# Substitutions in a minibinder against acetolactate synthase

The target is the acetolactate synthase isozyme 1 large subunit from Actinomycetes.

Target sequence: MLDIRDALGALLERESTALTVTTCGYITRDVYNIRDRANHFYLVGSMGMAAPIGLGIALAHPDRRVLVLDGDGSFAMNPGCLPMIAEHRPDLVHVVLDNGAHESTGGQRTVALGDPAAMALAAGYAAAHTVDDLDQLAALDLTGTPTLVRIRCKPRSHPAGQRVQQTPQQLVERFRAQLADPAAHLEGAV

Starting binder: GIYYSAAAFLLELAIAVAEGDVKKAKKVIKKYLKKNKPKMSKKAVKAFKKLIKLLEKQEKNGGEVDKEKLISEALKIAELLSFDEYNNN

Here is the predicted structure of the unmutated complex.
Amino acid sequence: MLDIRDALGALLERESTALTVTTCGYITRDVYNIRDRANHFYLVGSMGMAAPIGLGIALAHPDRRVLVLDGDGSFAMNPGCLPMIAEHRPDLVHVVLDNGAHESTGGQRTVALGDPAAMALAAGYAAAHTVDDLDQLAALDLTGTPTLVRIRCKPRSHPAGQRVQQTPQQLVERFRAQLADPAAHLEGAV
Amino acid sequence: GIYYSAAAFLLELAIAVAEGDVKKAKKVIKKYLKKNKPKMSKKAVKAFKKLIKLLEKQEKNGGEVDKEKLISEALKIAELLSFDEYNNN
């Protein structure tokens, strides 16, 4: 099982040019603090929105890859997105960072996430994978899209760091510039 | 719940915009606005109304939908809906 920041760091390095949508909460903050880029579209509230937005972007820009960085809780809130994504066949990599069972430990019953990779295949995704370490993550074949990558993560042991400093308007404006000019600088302001 | 309503709305909008279906996009936006307006920030309501006006203009021109402009306005809406939980307007 991976540390969530190590998994995110590896994904951001591997998929550095992908248009990236991050789900609300700690995943957005982790990505922001690891490496903020102009092609990142951060969500800060409301679960279940990352995959729909990622689909919309991918359909509007079919020549661009979209990376959706989803949490297990956020994924569980909108399972209906899987058949819709599968039907439209976007160039989309759908990552589920799966550590929710550990946050519910201590005698409480967890909400079973199920197997996101099996669910994606059943919904019609071209491929789906479950990975447990960085070597498996690095070895993934991501050419079959849409694809789902379930990353099995350790419980979070570190604070998420600084909140996203940009306003909603600033995030939209820089992301629009990336849509219009893919060659523009990807490294965002600190 | 509210998050399902916003997520379902964004799915329907994304598909309508990608298909260039101005009529469907407008219907989806108006339905969400009517149902959720009392709970929305003033900035979010303004953004919804702006997108409705853009779609009406494109209908009147009879031309193909300007997808870049529509996705841009949809992204503004998505961020405003996402930020509303922590904004006190």
């Amino acid at each position: 099982m991976l540390d969530i920041r190590d998994a995110l760091g590896a994904l951001l390095e591997r998929e550095s040019t992908a248009l990236t949508v991050t789900t609300c909460g700690y995943i957005t903050r982790d990505v922001y603090n690891i490496r903020d880029r102009a092609n990142h579209f951060y969500l800060v509230g409301s679960m279940g929105m990352a995959a729909p937005i990622g689909l919309g972007i991918a359909l509007a820009h079919p020549d661009r890859r979209v990376l959706v960085l989803d949490g297990d809780g956020s994924f569980a809130m909108n399972p209906g997105c899987l058949p819709m994504i599968a039907e439209h066949r976007p160039d989309l990599v759908h990552v589920v960072l799966d550590n929710g069972a550990h946050e519910s430990t201590g005698g409480q019953r967890t909400v079973a996430l199920g197997d996101p990779a099996a669910m994606a295949l059943a919904a019609g995704y071209a491929a789906a994978h479950t990975v447990d370490d960085l070597d498996q993550l690095a070895a993934l074949d991501l050419t079959g899209t849409p694809t789902l990558v379930r990353i099995r993560c350790k419980p979070r042991s570190h604070p998420a760091g600084q909140r996203v400093q940009q306003t909603p308007q600033q995030l939209v404006e820089r992301f629009r510039a990336q849509l219009a000019d893919p060659a523009a600088h990807l490294e965002g302001a600190v | 719940g509210i998050y399902y309503s916003a997520a379902a709305f964004l799915l329907e909008l994304a598909i309508a915009v990608a298909e260039g279906d101005v009529k469907k996009a407008k219907k989806v936006i108006k339905k969400y606005l009517k149902k959720n307006k009392p709970k929305m920030s003033k900035k979010a309501v303004k953004a919804f109304k702006k997108l409705i006006k853009l779609l009406e203009k494109q209908e009147k021109n009879g031309g193909e939908v300007d997808k870049e402009k529509l996705i841009s306005e949809a992204l503004k809406i998505a961020e405003l809906l996402s930020f509303d939980e922590y904004n006190n307007n």

All structures and outcomes here are computed predictions, not experimental measurements.

## I71→N, S72→D and F83→V

In terms of predicted binding, this variant is a large step backward from the starting design. In the parent, I71 rests against target A60, S72 hydrogen-bonds to target R176, and F83 lies against target V44 and P168. The variant cannot be placed reliably, so its contacts are unknown. Weakening two hydrophobic contacts on binder helix 4 is a plausible cause, but the three effects cannot be separated.

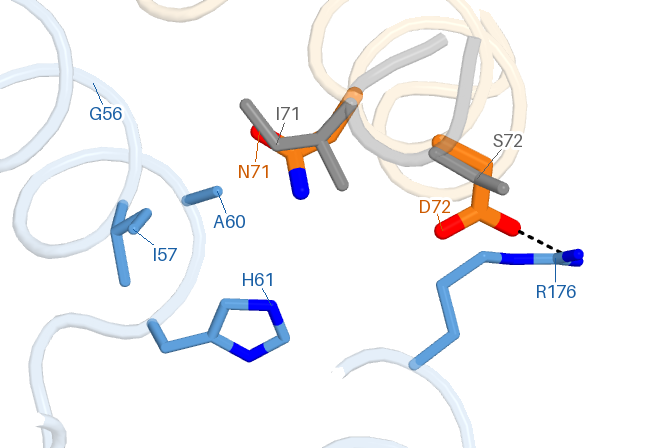
I71→N and S72→D near target A60, H61 and R176, with old side chains in gray, new ones in orange and target residues in blue. Only one of the repeated predictions is pictured each time, with dashes for its possible hydrogen bonds; only those that persist from model to model count as bonds in the text.

## L81→Y and S82→Y

It would seem that this pair leaves predicted affinity much lower. The parent's L81 only grazes target S46 and M49, while S82 hydrogen-bonds to the backbone of target V44 and G45. No dependable binding mode emerges with the tyrosines. A serine that close to the target's backbone may leave little room for a ring, though either substitution could be responsible.

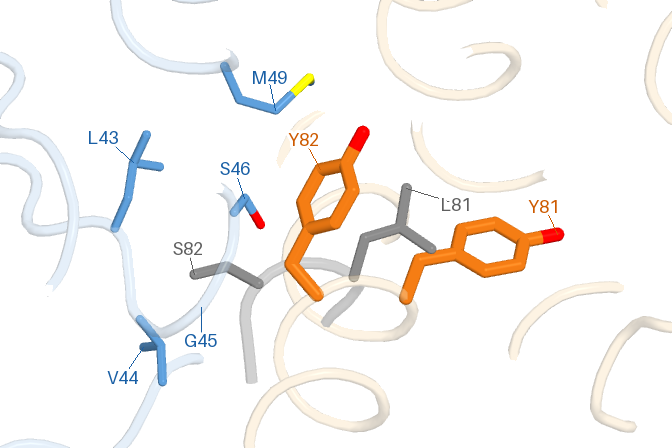
L81→Y and S82→Y beside target residues L43 to S46 and M49.

## A18→L and E79→W

If these substitutions are made, the binder is expected to bind worse. In the parent, A18 touches target L59, and E79 lies against target F41, P168 and V172. Both replacements are larger and more hydrophobic, which can help where there is space to fill. Here they may fit poorly, but the variant's position is too uncertain to tell.

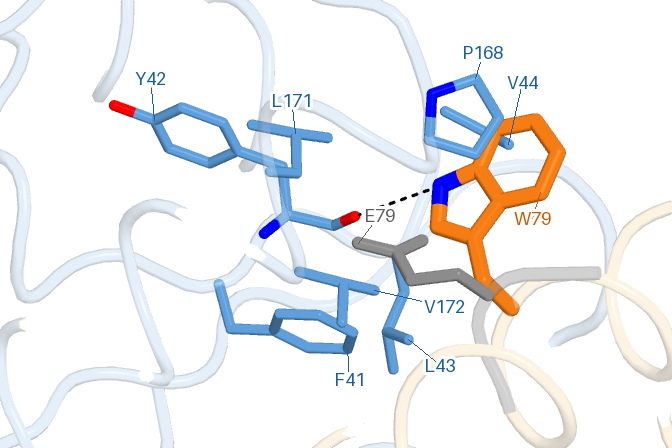
E79→W among target F41, V44, P168, L171 and V172.

## F83→V and E85→K

For modelled binding, this pair is a step down from the parent. V83 hardly reaches target V44 and P168, which the phenylalanine covers. K85 loses the glutamate's hydrogen bonds to target S46, as fits a swap from acceptor to donor. Binder S82 also loses its bond to the backbone of target V44, suggesting that this end of the helix loosens. The starting design remains the parent.

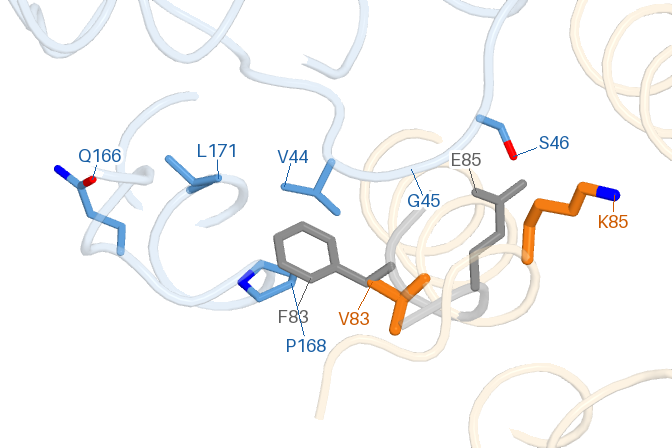
F83→V and E85→K near target V44, S46 and P168.

## L75→V

L75→V appears to leave predicted affinity far lower. Binder L75 sits in a hydrophobic pocket formed by target F41, I57 and F175, and with valine no reliable complex is found. Valine is shorter, branches next to the backbone and is less comfortable in a helix, so it probably cannot fill the pocket as leucine does. Since this is a lone substitution, the loss belongs to position 75.

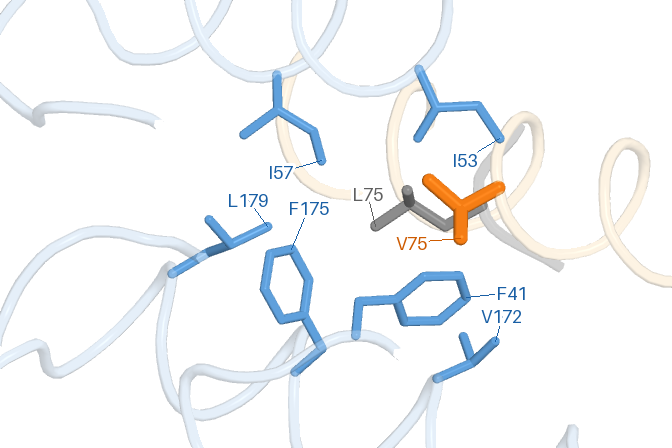
L75→V beside target F41, I57 and F175.

## A14→F and P38→S

With these substitutions, the binder is predicted to bind far better. A14 only brushes target P52 and G56, whereas F14 settles against target I53 and G56. Glycine leaves an open patch on a helix surface, which a flat ring can cover. Binder A7, I15 and A18 also gain contacts, with target G48, L55 and G56 respectively, although E85 loses a hydrogen bond to target S46.

Position 38 makes no lasting target contact with either residue. F14 is therefore the likelier contributor, but S38 could act through the fold. Both carry forward in the new parent.

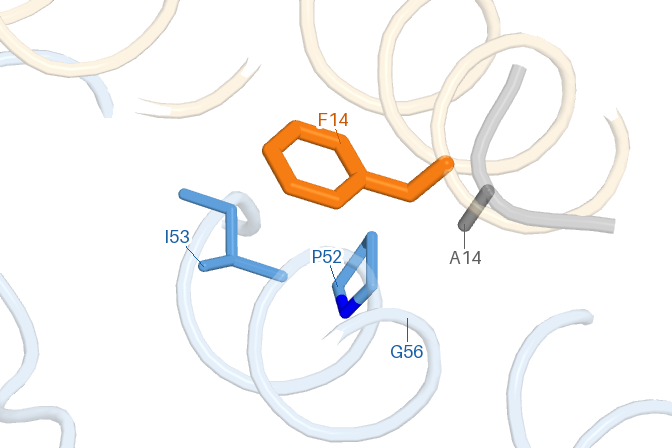
A14→F against target P52, I53 and G56.

## F14→I, A18→I and A78→L

In predicted binding, this trio falls far behind the new parent. There, F14 and A78 both touch target I53, and A18 is tucked against target G56, L59 and A60. The variant has no trustworthy placement. Removing the ring while enlarging two buried alanines may spoil the fit to this target helix, even though every replacement is hydrophobic.

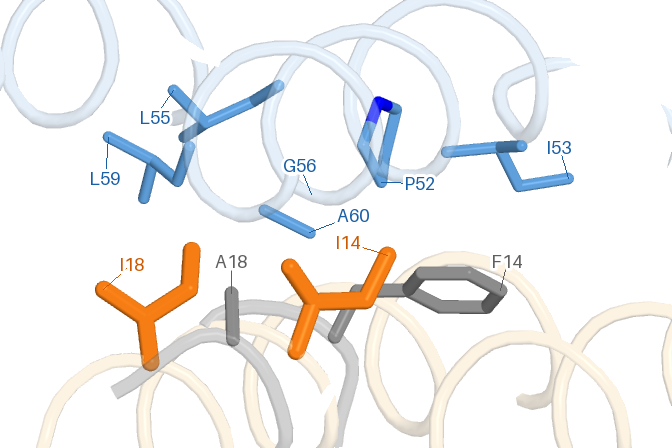
F14→I and A18→I, laid onto the parent's pose, near target I53, G56, L59 and A60.

## E79→Y

It would seem that E79→Y leaves computed affinity much lower. The tyrosine keeps the glutamate's contacts with target F41, P168 and L171, and trades V172 for V44. Across the interface, binder A7, L11 and I15 lose touch with target G48, C81 and M84 respectively. The ring may be shifting the whole binder, so that a reasonable local fit comes at the expense of helix 1.

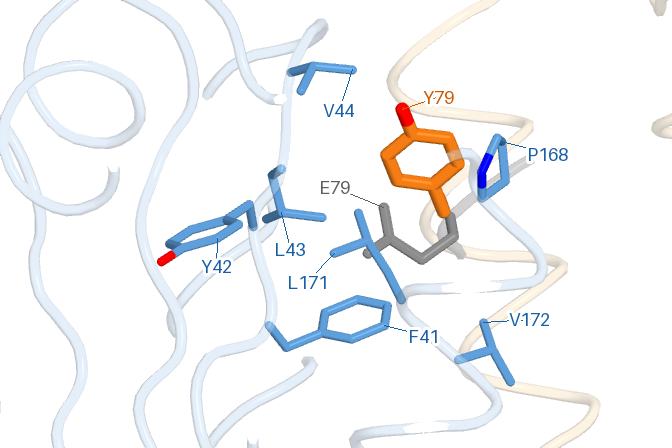
E79→Y among target F41, V44, P168, L171 and V172.

## K76→L

If K76→L is made, the binder is expected to bind better. The lysine scarcely meets target V172, while the leucine sits against both V172 and Q169. A nonpolar side chain probably covers the valine better, and removing a positive charge near target R176 may help too. L76 joins the parent.

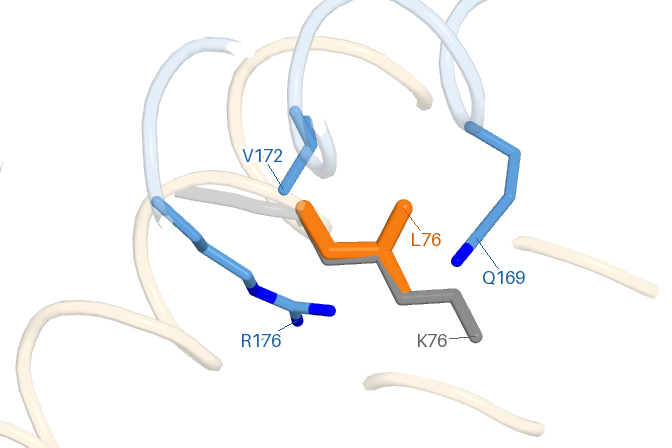
K76→L beside target Q169, V172 and R176.

## A18→S, E19→D and L75→F

In terms of predicted binding, this variant is a step backward. S18 keeps the alanine's contact with target L59 but not with G56 or A60. The shorter D19 loses the glutamate's hydrogen bond to target H88. F75 still occupies the leucine's pocket and also reaches target V172, yet binder A7, L10 and L11 each give up contact with the target. The larger ring might displace helix 1, though the other substitutions lie on that helix and could be just as responsible.

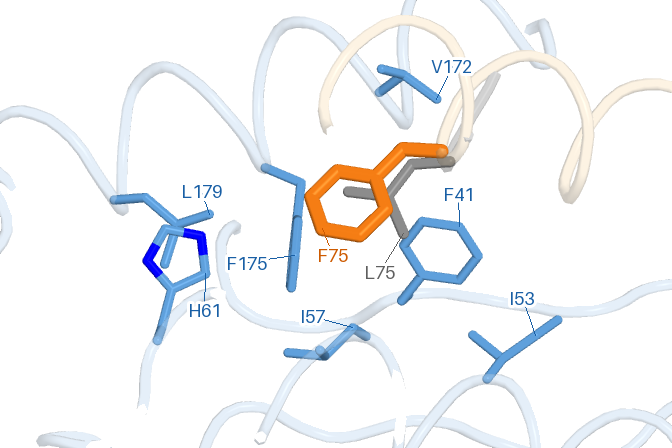
L75→F among target F41, I57, V172 and F175.

## L75→G and E79→I

This pair appears to leave modelled affinity far lower. G75 has no side chain to offer, so it loses target I57 and F175 and only skims F41. I79 keeps the glutamate's contacts with target F41, P168 and L171 but loses V172. Binder Y3, Y4 and L76 find new contacts while L10, L11 and F83 lose some. Given the L75→V result, the emptied pocket is the main suspect.

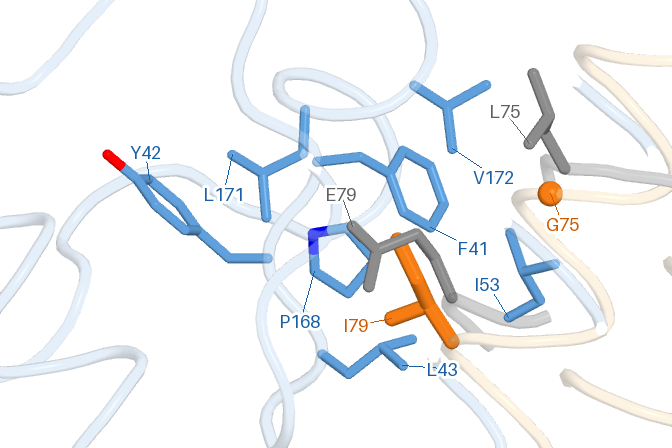
L75→G and E79→I near target F41, P168, L171 and V172.

## A7→P, A18→N and S82→D

With these three substitutions, the binder is predicted to bind better. P7 adds target M49 to the alanine's contact with G48, and it sits early in helix 1, where proline is more easily tolerated. N18 stays against target L59 and A60 and hydrogen-bonds to the backbone of G56 and A60. Its amide can donate to carbonyls, which the leucine and isoleucine tried here cannot.

D82 keeps the serine's bonds to the backbone of target V44 and G45, extends them to S46, and nestles against L43 and V44. A carboxylate suits a loop presenting backbone NH groups. Binder E19 and S72 lose their hydrogen bonds to target H88 and R176, but the balance is favorable. All three substitutions carry forward, with their individual shares unknown.

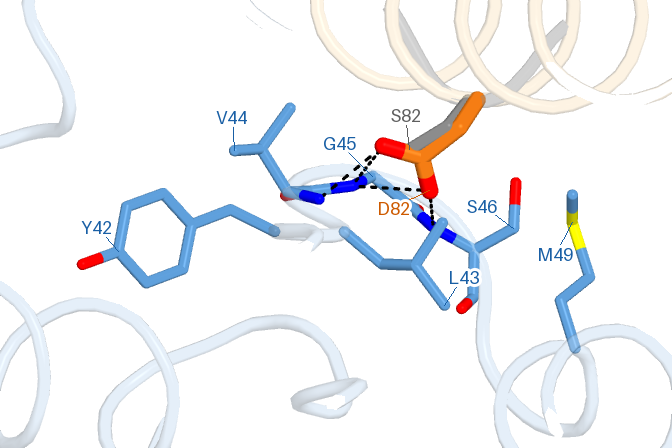
S82→D against the target stretch from L43 to S46.

## L76→I, E79→V and E85→Y

For computed binding, this set is a step down from the parent. I76 keeps target V172 but trades Q169 for R176. V79 loses target F41, and Y85 touches target G45 and S46 just as the glutamate does. Farther away, binder N18 loses its hydrogen bonds to the target backbone, although S72 regains its bond to target R176. The two beta-branched residues may reseat helix 4 and pull N18 out of place.

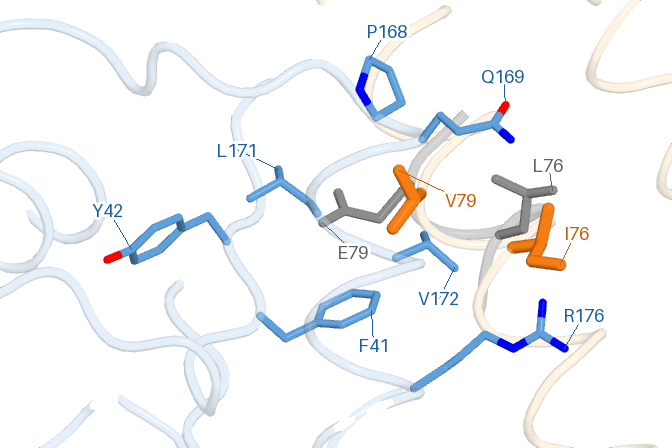
L76→I and E79→V near target F41, P168, Q169, V172 and R176.

## K67→R and E68→D

It would seem that this pair leaves predicted affinity about where it was. K67 only grazes target L59, whereas R67 touches target A60 and hydrogen-bonds to its backbone. Meanwhile, the shorter D68 loses the glutamate's bond to target H61. The gain and loss may cancel, or both may matter little. The parent stays as it is.

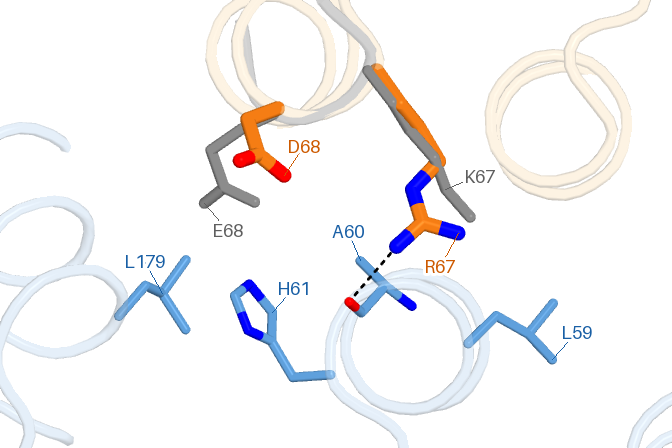
K67→R and E68→D beside target L59, A60 and H61.

## P7→E and L11→K

If these substitutions are made, the binder is expected to bind worse. E7 keeps the proline's contacts with target G48 and M49 and adds M47. K11 retains only target M84, losing the leucine's contacts with P52 and C81. Binder I15 also loses target H88, and D82 its bond to the backbone of target S46. A charge in the leucine's hydrophobic site is the likelier problem, though it is not tested alone.

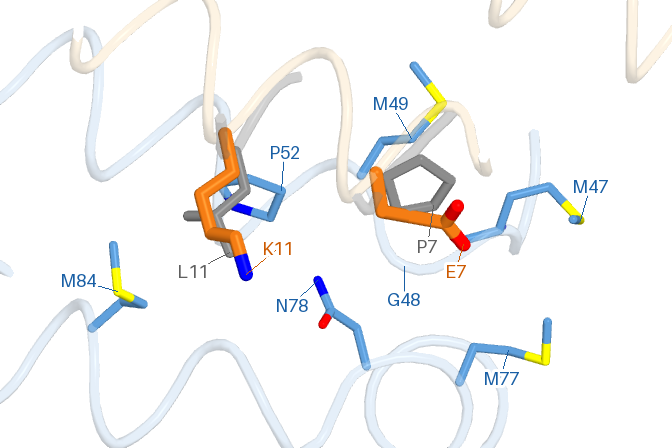
P7→E and L11→K near target G48, M49, P52 and M84.

## What the target wants from a binder

The best design overall carries A7→P, A14→F, A18→N, P38→S, K76→L and S82→D. It is predicted to bind far better than the starting design, and its interface is modelled with confidence.

Final binder: GIYYSAPAFLLELFIAVNEGDVKKAKKVIKKYLKKNKSKMSKKAVKAFKKLIKLLEKQEKNGGEVDKEKLISEALLIAELLDFDEYNNN

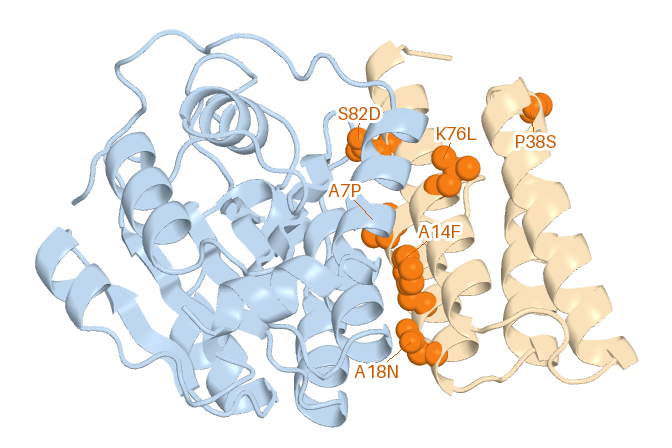
The final complex, with the target in pale blue, the binder in pale orange and side chains that differ from the start as orange spheres.

The predictions favor a hydrophobic face shared by binder helices 1 and 4. Leucine at 75 fills the pocket of target F41, I57 and F175, and leucine at 76 covers target V172. Both have support from single substitutions. Evidence from combined changes favors an aromatic ring at 14 over target G56, leucine at 11 against target P52, C81 and M84, and phenylalanine at 83 against target V44 and P168. Binder L10, I15 and A78 complete this face.

At the edges, the predictions favor compact polar side chains that bond to the target's backbone: asparagine at 18 for G56 and A60, and aspartate at 82 for V44 to S46. Both arrive alongside proline at 7, so none is established alone.

The clearest things to avoid are shrinking L75 and putting tyrosine at 79, where glutamate fares better than every variant with a hydrophobic or aromatic replacement. Variants with a charge at 11, larger aliphatic residues at 18 or a ring at 82 also fare worse, though always alongside other changes. A new local contact is no guarantee of better predicted binding, particularly when the other helix loses its hold.